A nanobody against the ribosomal protease Prp

Our target is the ribosomal processing cysteine protease Prp from Bacillota: MIEVIFKKNNKLIKFSSKGHANFNENGKDLICSAVSSIIIGGLNALQNKDSFVIKIKSGYVDVESLIDASEHDIIVFETIYIQLKTIEENYSKYLKVI

Our starting binder is a nanobody of 125 residues: QVQLVETGGGLVQAGGSLRLSCAASGRTSGINRMAWFRQAPGTEREFVALITRGGKPLYADSVKGRFVISRDNDKNMAYLQMNSLKSEDTAIYYCGAFVLVLPPGISVPVDDVYWGQGTQVTVSS

Backbone model:
């Protein structure tokens, strides 16, 4: 199971993703691929990158803003969230978005 | 792989000043950003200031205008000049080094973060 946590306190961002979906046991995990594409593509769209701490390891992403995020970067995270919620609707056994 | 040692903490009266130093050693060539965080008892660690390799600073709102961060890239040092200290500034101050990691297919800066042991700053009224 992949667990995603997104928190916005006013303009401060905390985002994390942890785990593996294990959706396709034949060595192809379509849920992991979709989630990774949404998260990494979104992070590549951030503009004020120095104001974030971004840690990425196998099966783990952690992002925290150090100061108030810009309107642009907030929209990036909200878009990531919406796309992940869209996947969760039909794949809740493999993805949980909080 | 990166070790960080903070110095310069101590007891100071409100309105006073302190200067913190952070010495980085080990595999320092990858250090991109250096930062100061602080933690008071019963609270979460909070961001204070950050400086990029190019010397661009970033400050928490609570310290703007009172604290100045600087660095010496050749010596792998970061400094925090703390002026007009308040009792609310009492905390353990931690130095952090953000070592750039460049995974394939990722254009955003990704960091491994290393922390020092911390130095106590106590502001008395």

Both chains are numbered sequentially, so these are not standard antibody numbers. Every structure and outcome here is computed rather than measured.

The site takes in the target's helical residues I40, L43, N44 and K49 to S51, a strand from F52 to K57, and a loop from L66 to D68. The binder's CDR3 lies along the strand and reaches toward I40 and N44. CDR1 and CDR2 gather around target D50, while framework residues F37 and F47 meet the loop. Each design is compared with the baseline, the best design up to that point.

We begin with I106N, in CDR3, where the isoleucine rests against target I40. The edit is predicted to be harmless. The asparagine finds no lasting partner, while binder V108 picks up target I56. The I40 contact seems dispensable, or perhaps the new one makes up for it.

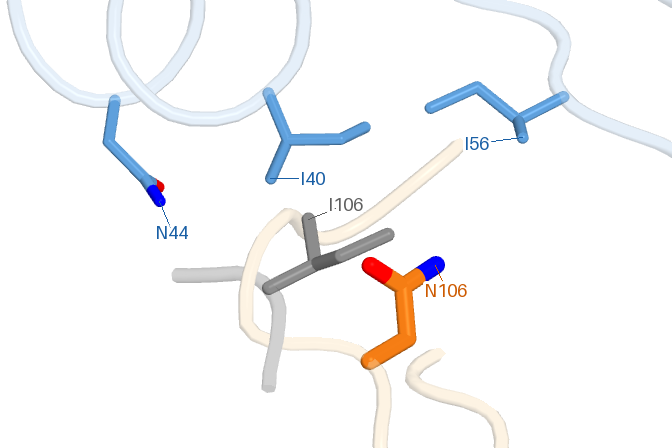
I106N near target I40, N44 and I56, with the old side chain gray, the new one orange and target residues blue. These views use one predicted model apiece and draw its polar contacts as dashes; the description keeps to bonds found in a majority of the models.

F98A removes a CDR3 aromatic ring that lies on V53 of the target's strand. This design is predicted to bind more weakly. Alanine makes no stable contact, probably because its methyl group cannot reach the valine.

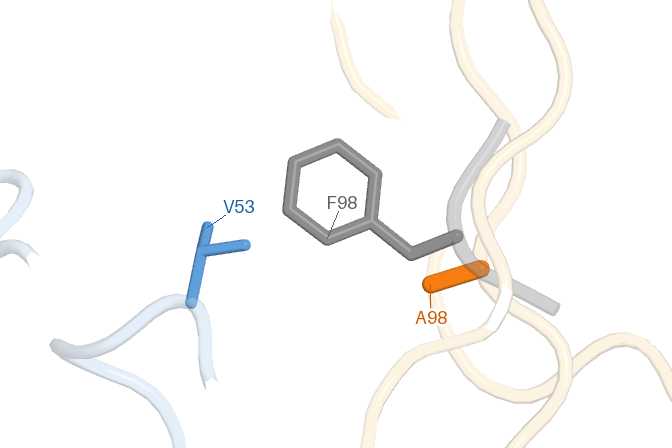
F98A beside target V53.

In CDR2, Y59Q replaces a tyrosine that only grazes target I67. The prediction is essentially unchanged. Glutamine grazes the same residue, suggesting that the ring adds little at this margin of the interface.

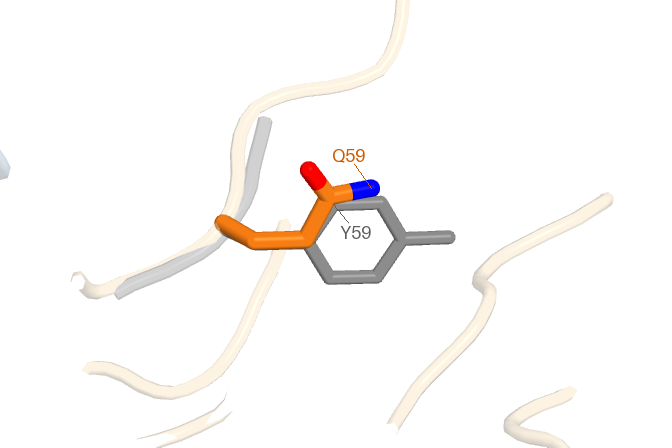
Y59Q, with no target residue near enough to be drawn.

F98W puts a larger ring in place of the phenylalanine on target V53. The modelled interaction gets weaker. Tryptophan still lies against V53, so the contacts alone don't explain the loss. Taken with alanine, it suggests that phenylalanine's size and shape suit this spot.

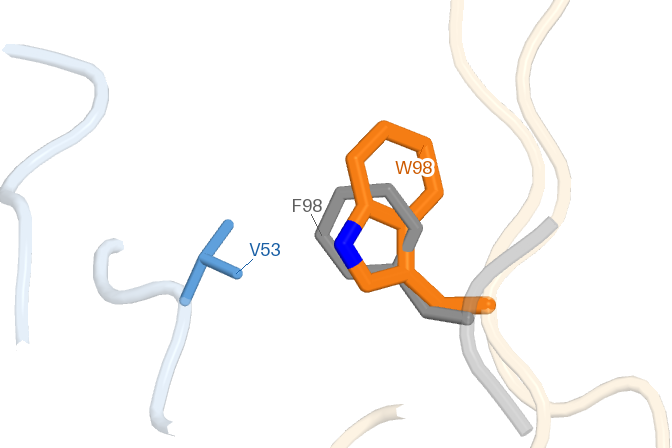
F98W beside target V53.

L58W enlarges a CDR2 leucine that sits against target S51 and I67. It comes out behind in the prediction. Tryptophan keeps I67 but loses S51, and binder I106 trades target I40 for I56. The bulky ring may fit poorly enough to shift the binder.

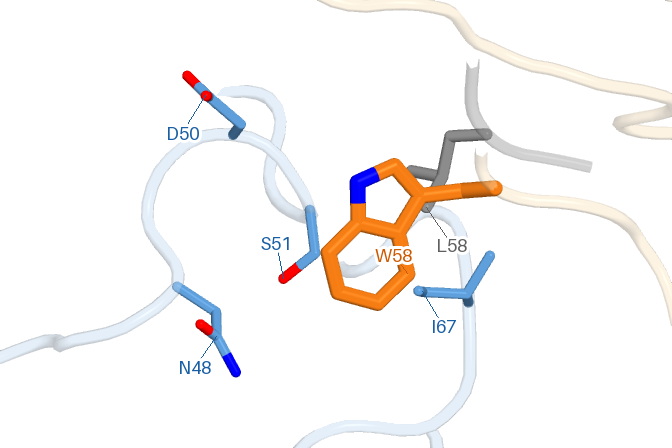
L58W among target N48, D50, S51 and I67.

V108N makes a CDR3 residue polar where the valine nestles among target L43, K49 and I54. The modelled interaction holds about steady. Asparagine leaves those partners for target N44, and binder I106 gains I56. The loop appears able to find substitute contacts.

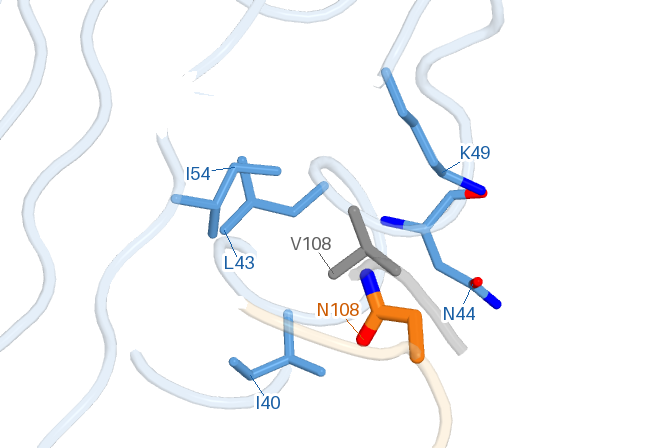
V108N among target I40, L43, N44, K49 and I54.

D111N removes a charge from a CDR3 residue whose backbone forms a hydrogen bond with the backbone of target I54. This is predicted to be harmless. The bond survives, as we might expect when it doesn't involve the side chain.

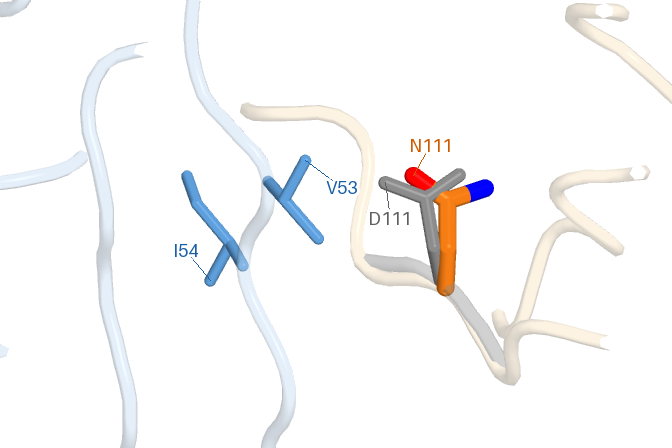
D111N beside target V53 and I54.

V108G takes away the valine side chain that touches target L43, K49 and I54. The design comes out about level in the prediction. Glycine only brushes K49, and binder I106 again gains target I56. For all its neighbours, the valine seems to be optional.

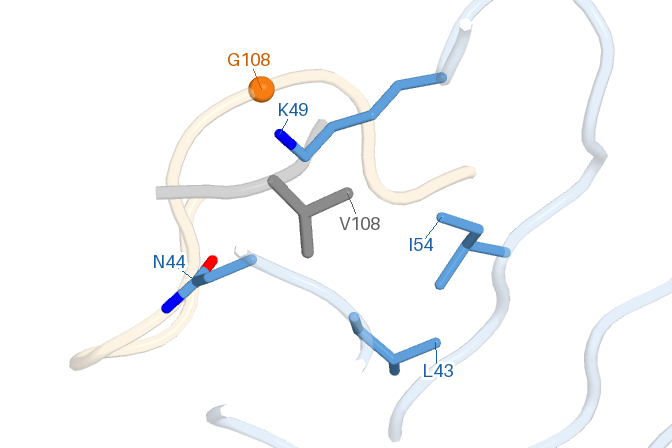
V108G among target L43, N44, K49 and I54.

L58T puts a smaller, polar residue in place of the leucine against target S51 and I67. It is predicted to be very harmful. No reliable bound arrangement emerges, so we have no new contacts to read. Threonine may offer too little nonpolar surface to hold this patch.

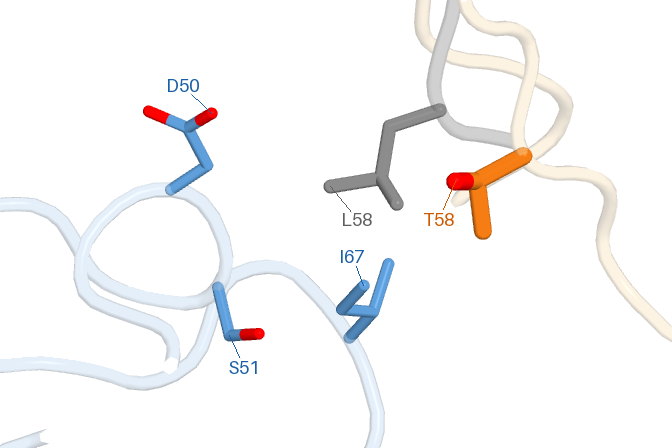
L58T near target D50, S51 and I67.

L58I swaps that same leucine, on target S51 and I67, for its isomer. The design is predicted to bind more tightly, and it becomes the baseline. Isoleucine keeps both partners and adds target D50. Like threonine, it branches near the backbone, but it retains leucine's size and hydrophobicity, and that combination probably gives the better fit.

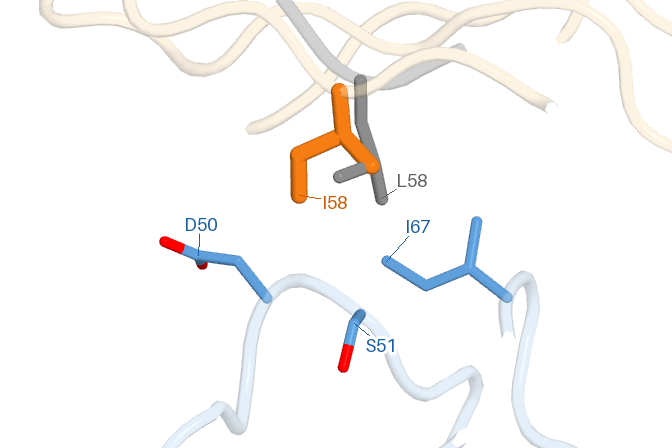
L58I among target D50, S51 and I67.

T52R brings a positive charge to a CDR2 position where threonine rests on target D50. The modelled interaction gets weaker. Yet arginine keeps the contact and forms a salt bridge with D50, and binder D111 gains a further hydrogen bond to the backbone of target I54. These contacts don't account for the result; the cost of confining a long, charged side chain may outweigh them.

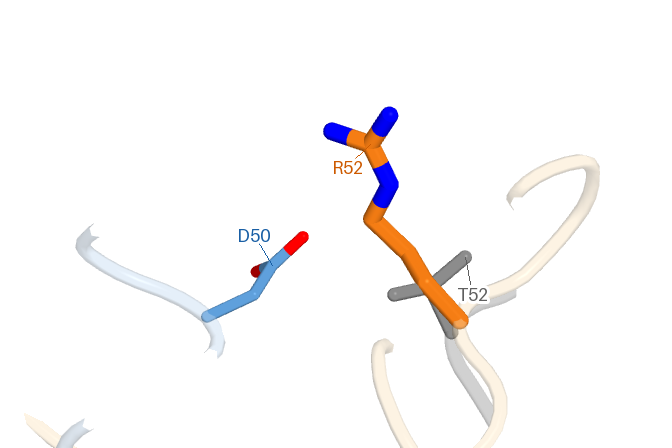
T52R beside target D50.

P103L changes a CDR3 proline that has no lasting contact with the target. This design comes out ahead in the prediction, so the baseline now carries L58I/P103L. Leucine reaches target I56, although binder R33 stops packing against target D50. The likely benefit is a new hydrophobic contact on the strand, though removing proline may also free the loop.

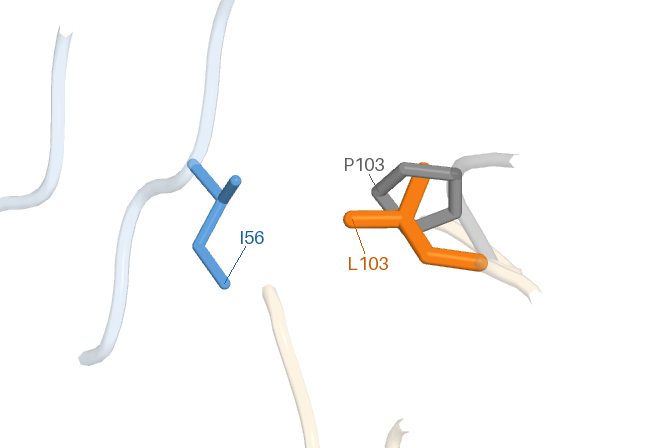
P103L beside target I56.

L50K introduces a charge in CDR2, where the leucine lightly touches target D50 and L66. It is predicted to be strongly harmful, and the binder is no longer placed with any confidence. Despite the nearby aspartate, a long, charged lysine may be hard to accommodate beside the nonpolar L66.

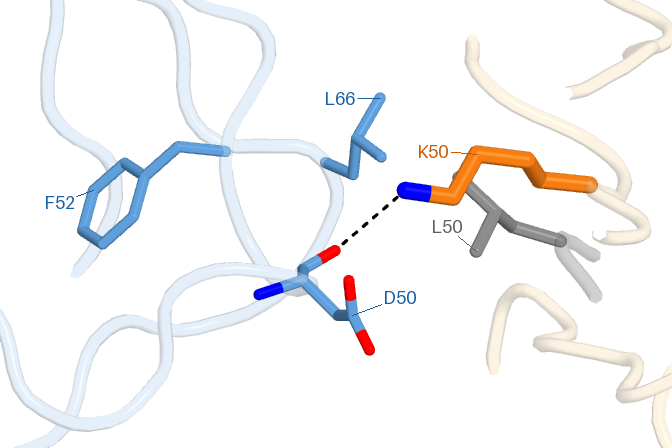
L50K near target D50, F52 and L66.

I106V shortens the CDR3 isoleucine on target I40 by one carbon. The edit is predicted to be harmless. Valine still reaches I40, and together with the asparagine result, this suggests an undemanding position.

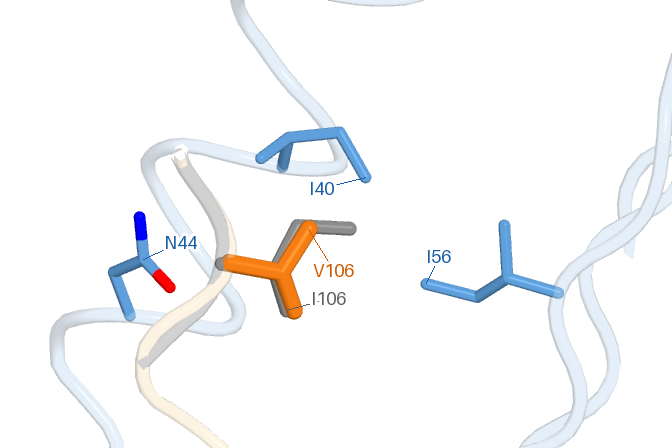
I106V near target I40, N44 and I56.

K56S replaces a CDR2 lysine that has no regular partner on the target. Predicted binding stays much the same. Serine has no partner either, though binder R33 packs against target D50 again. The position probably lies outside the working interface.

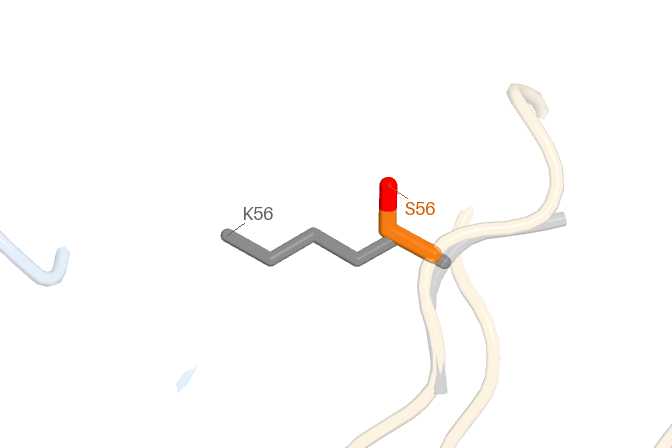
K56S, with no target residue close enough to be shown.

V108D places a negative charge where the valine meets target L43, K49 and I54. This design is predicted to bind far more weakly. Aspartate forms a salt bridge with K49, binder R33 regains its packing on target D50, and binder D111 adds a hydrogen bond to target I54. However, binder G105 and S107 lose their backbone hydrogen bonds to target N44, and binder P109 comes away from K49. Since asparagine and glycine are tolerated here, the charge is the likely cause, perhaps by pulling the loop out of position.

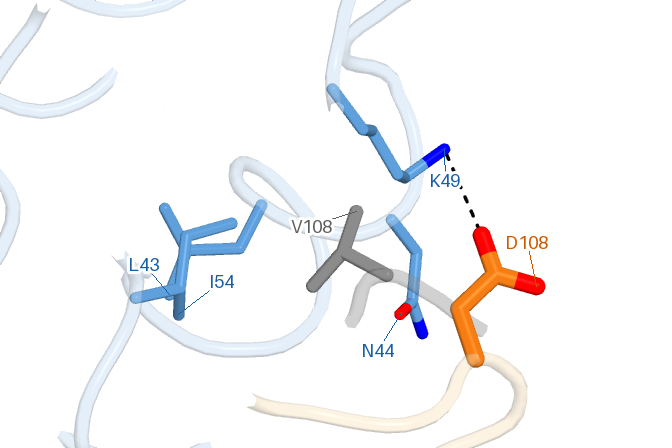
V108D among target L43, N44, K49 and I54.

L50T puts a small polar residue in place of the leucine that skims target D50 and L66. The prediction hardly moves. Threonine skims only L66, and binder T52 loses target D50. Meanwhile, binder D111 adds a hydrogen bond to target I54, and binder V113 packs on target K55. Lysine's trouble therefore seems to come from its charge or length, more than from the loss of leucine.

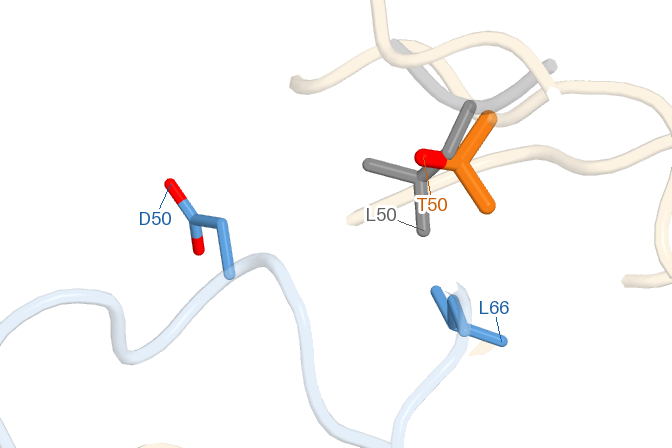
L50T near target D50 and L66.

The best design overall is L58I/P103L. It is predicted to bind more tightly than the starting nanobody, with moderate confidence in the modelled interface.

Its sequence is: QVQLVETGGGLVQAGGSLRLSCAASGRTSGINRMAWFRQAPGTEREFVALITRGGKPIYADSVKGRFVISRDNDKNMAYLQMNSLKSEDTAIYYCGAFVLVLLPGISVPVDDVYWGQGTQVTVSS

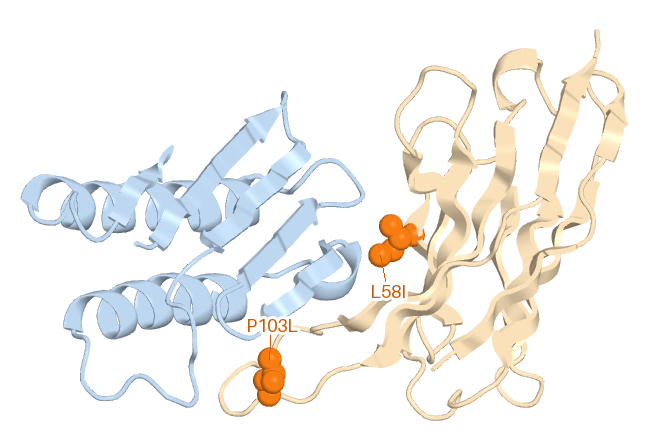
The final complex, with the target pale blue, the binder pale orange and the side chains that differ from the start as orange spheres.

So what does this target want from a binder? The predictions favor well-fitted hydrophobic side chains at three binder positions: isoleucine at 58 against target D50, S51 and I67, phenylalanine at 98 on target V53, and leucine at 103 on target I56. Around these, the model keeps hydrogen bonds from binder G105 and S107 to target N44, and from binder D111 to the backbone of target I54. Binder R33 bonds to the backbone of target D50 and F52, F37 and F47 cover the target's loop, and V110 lies along its strand, though none of these four is tested by an edit.

Binder positions 56, 59, 106 and 111 accept the substitutions tried, and 50 and 108 accept small, uncharged residues. The predictions argue against tryptophan at 58 or 98, against shrinking to threonine at 58 or alanine at 98, and against new charges at 50, 52 or 108. Even where a salt bridge to target D50 or K49 forms, they favor the uncharged residue it replaces.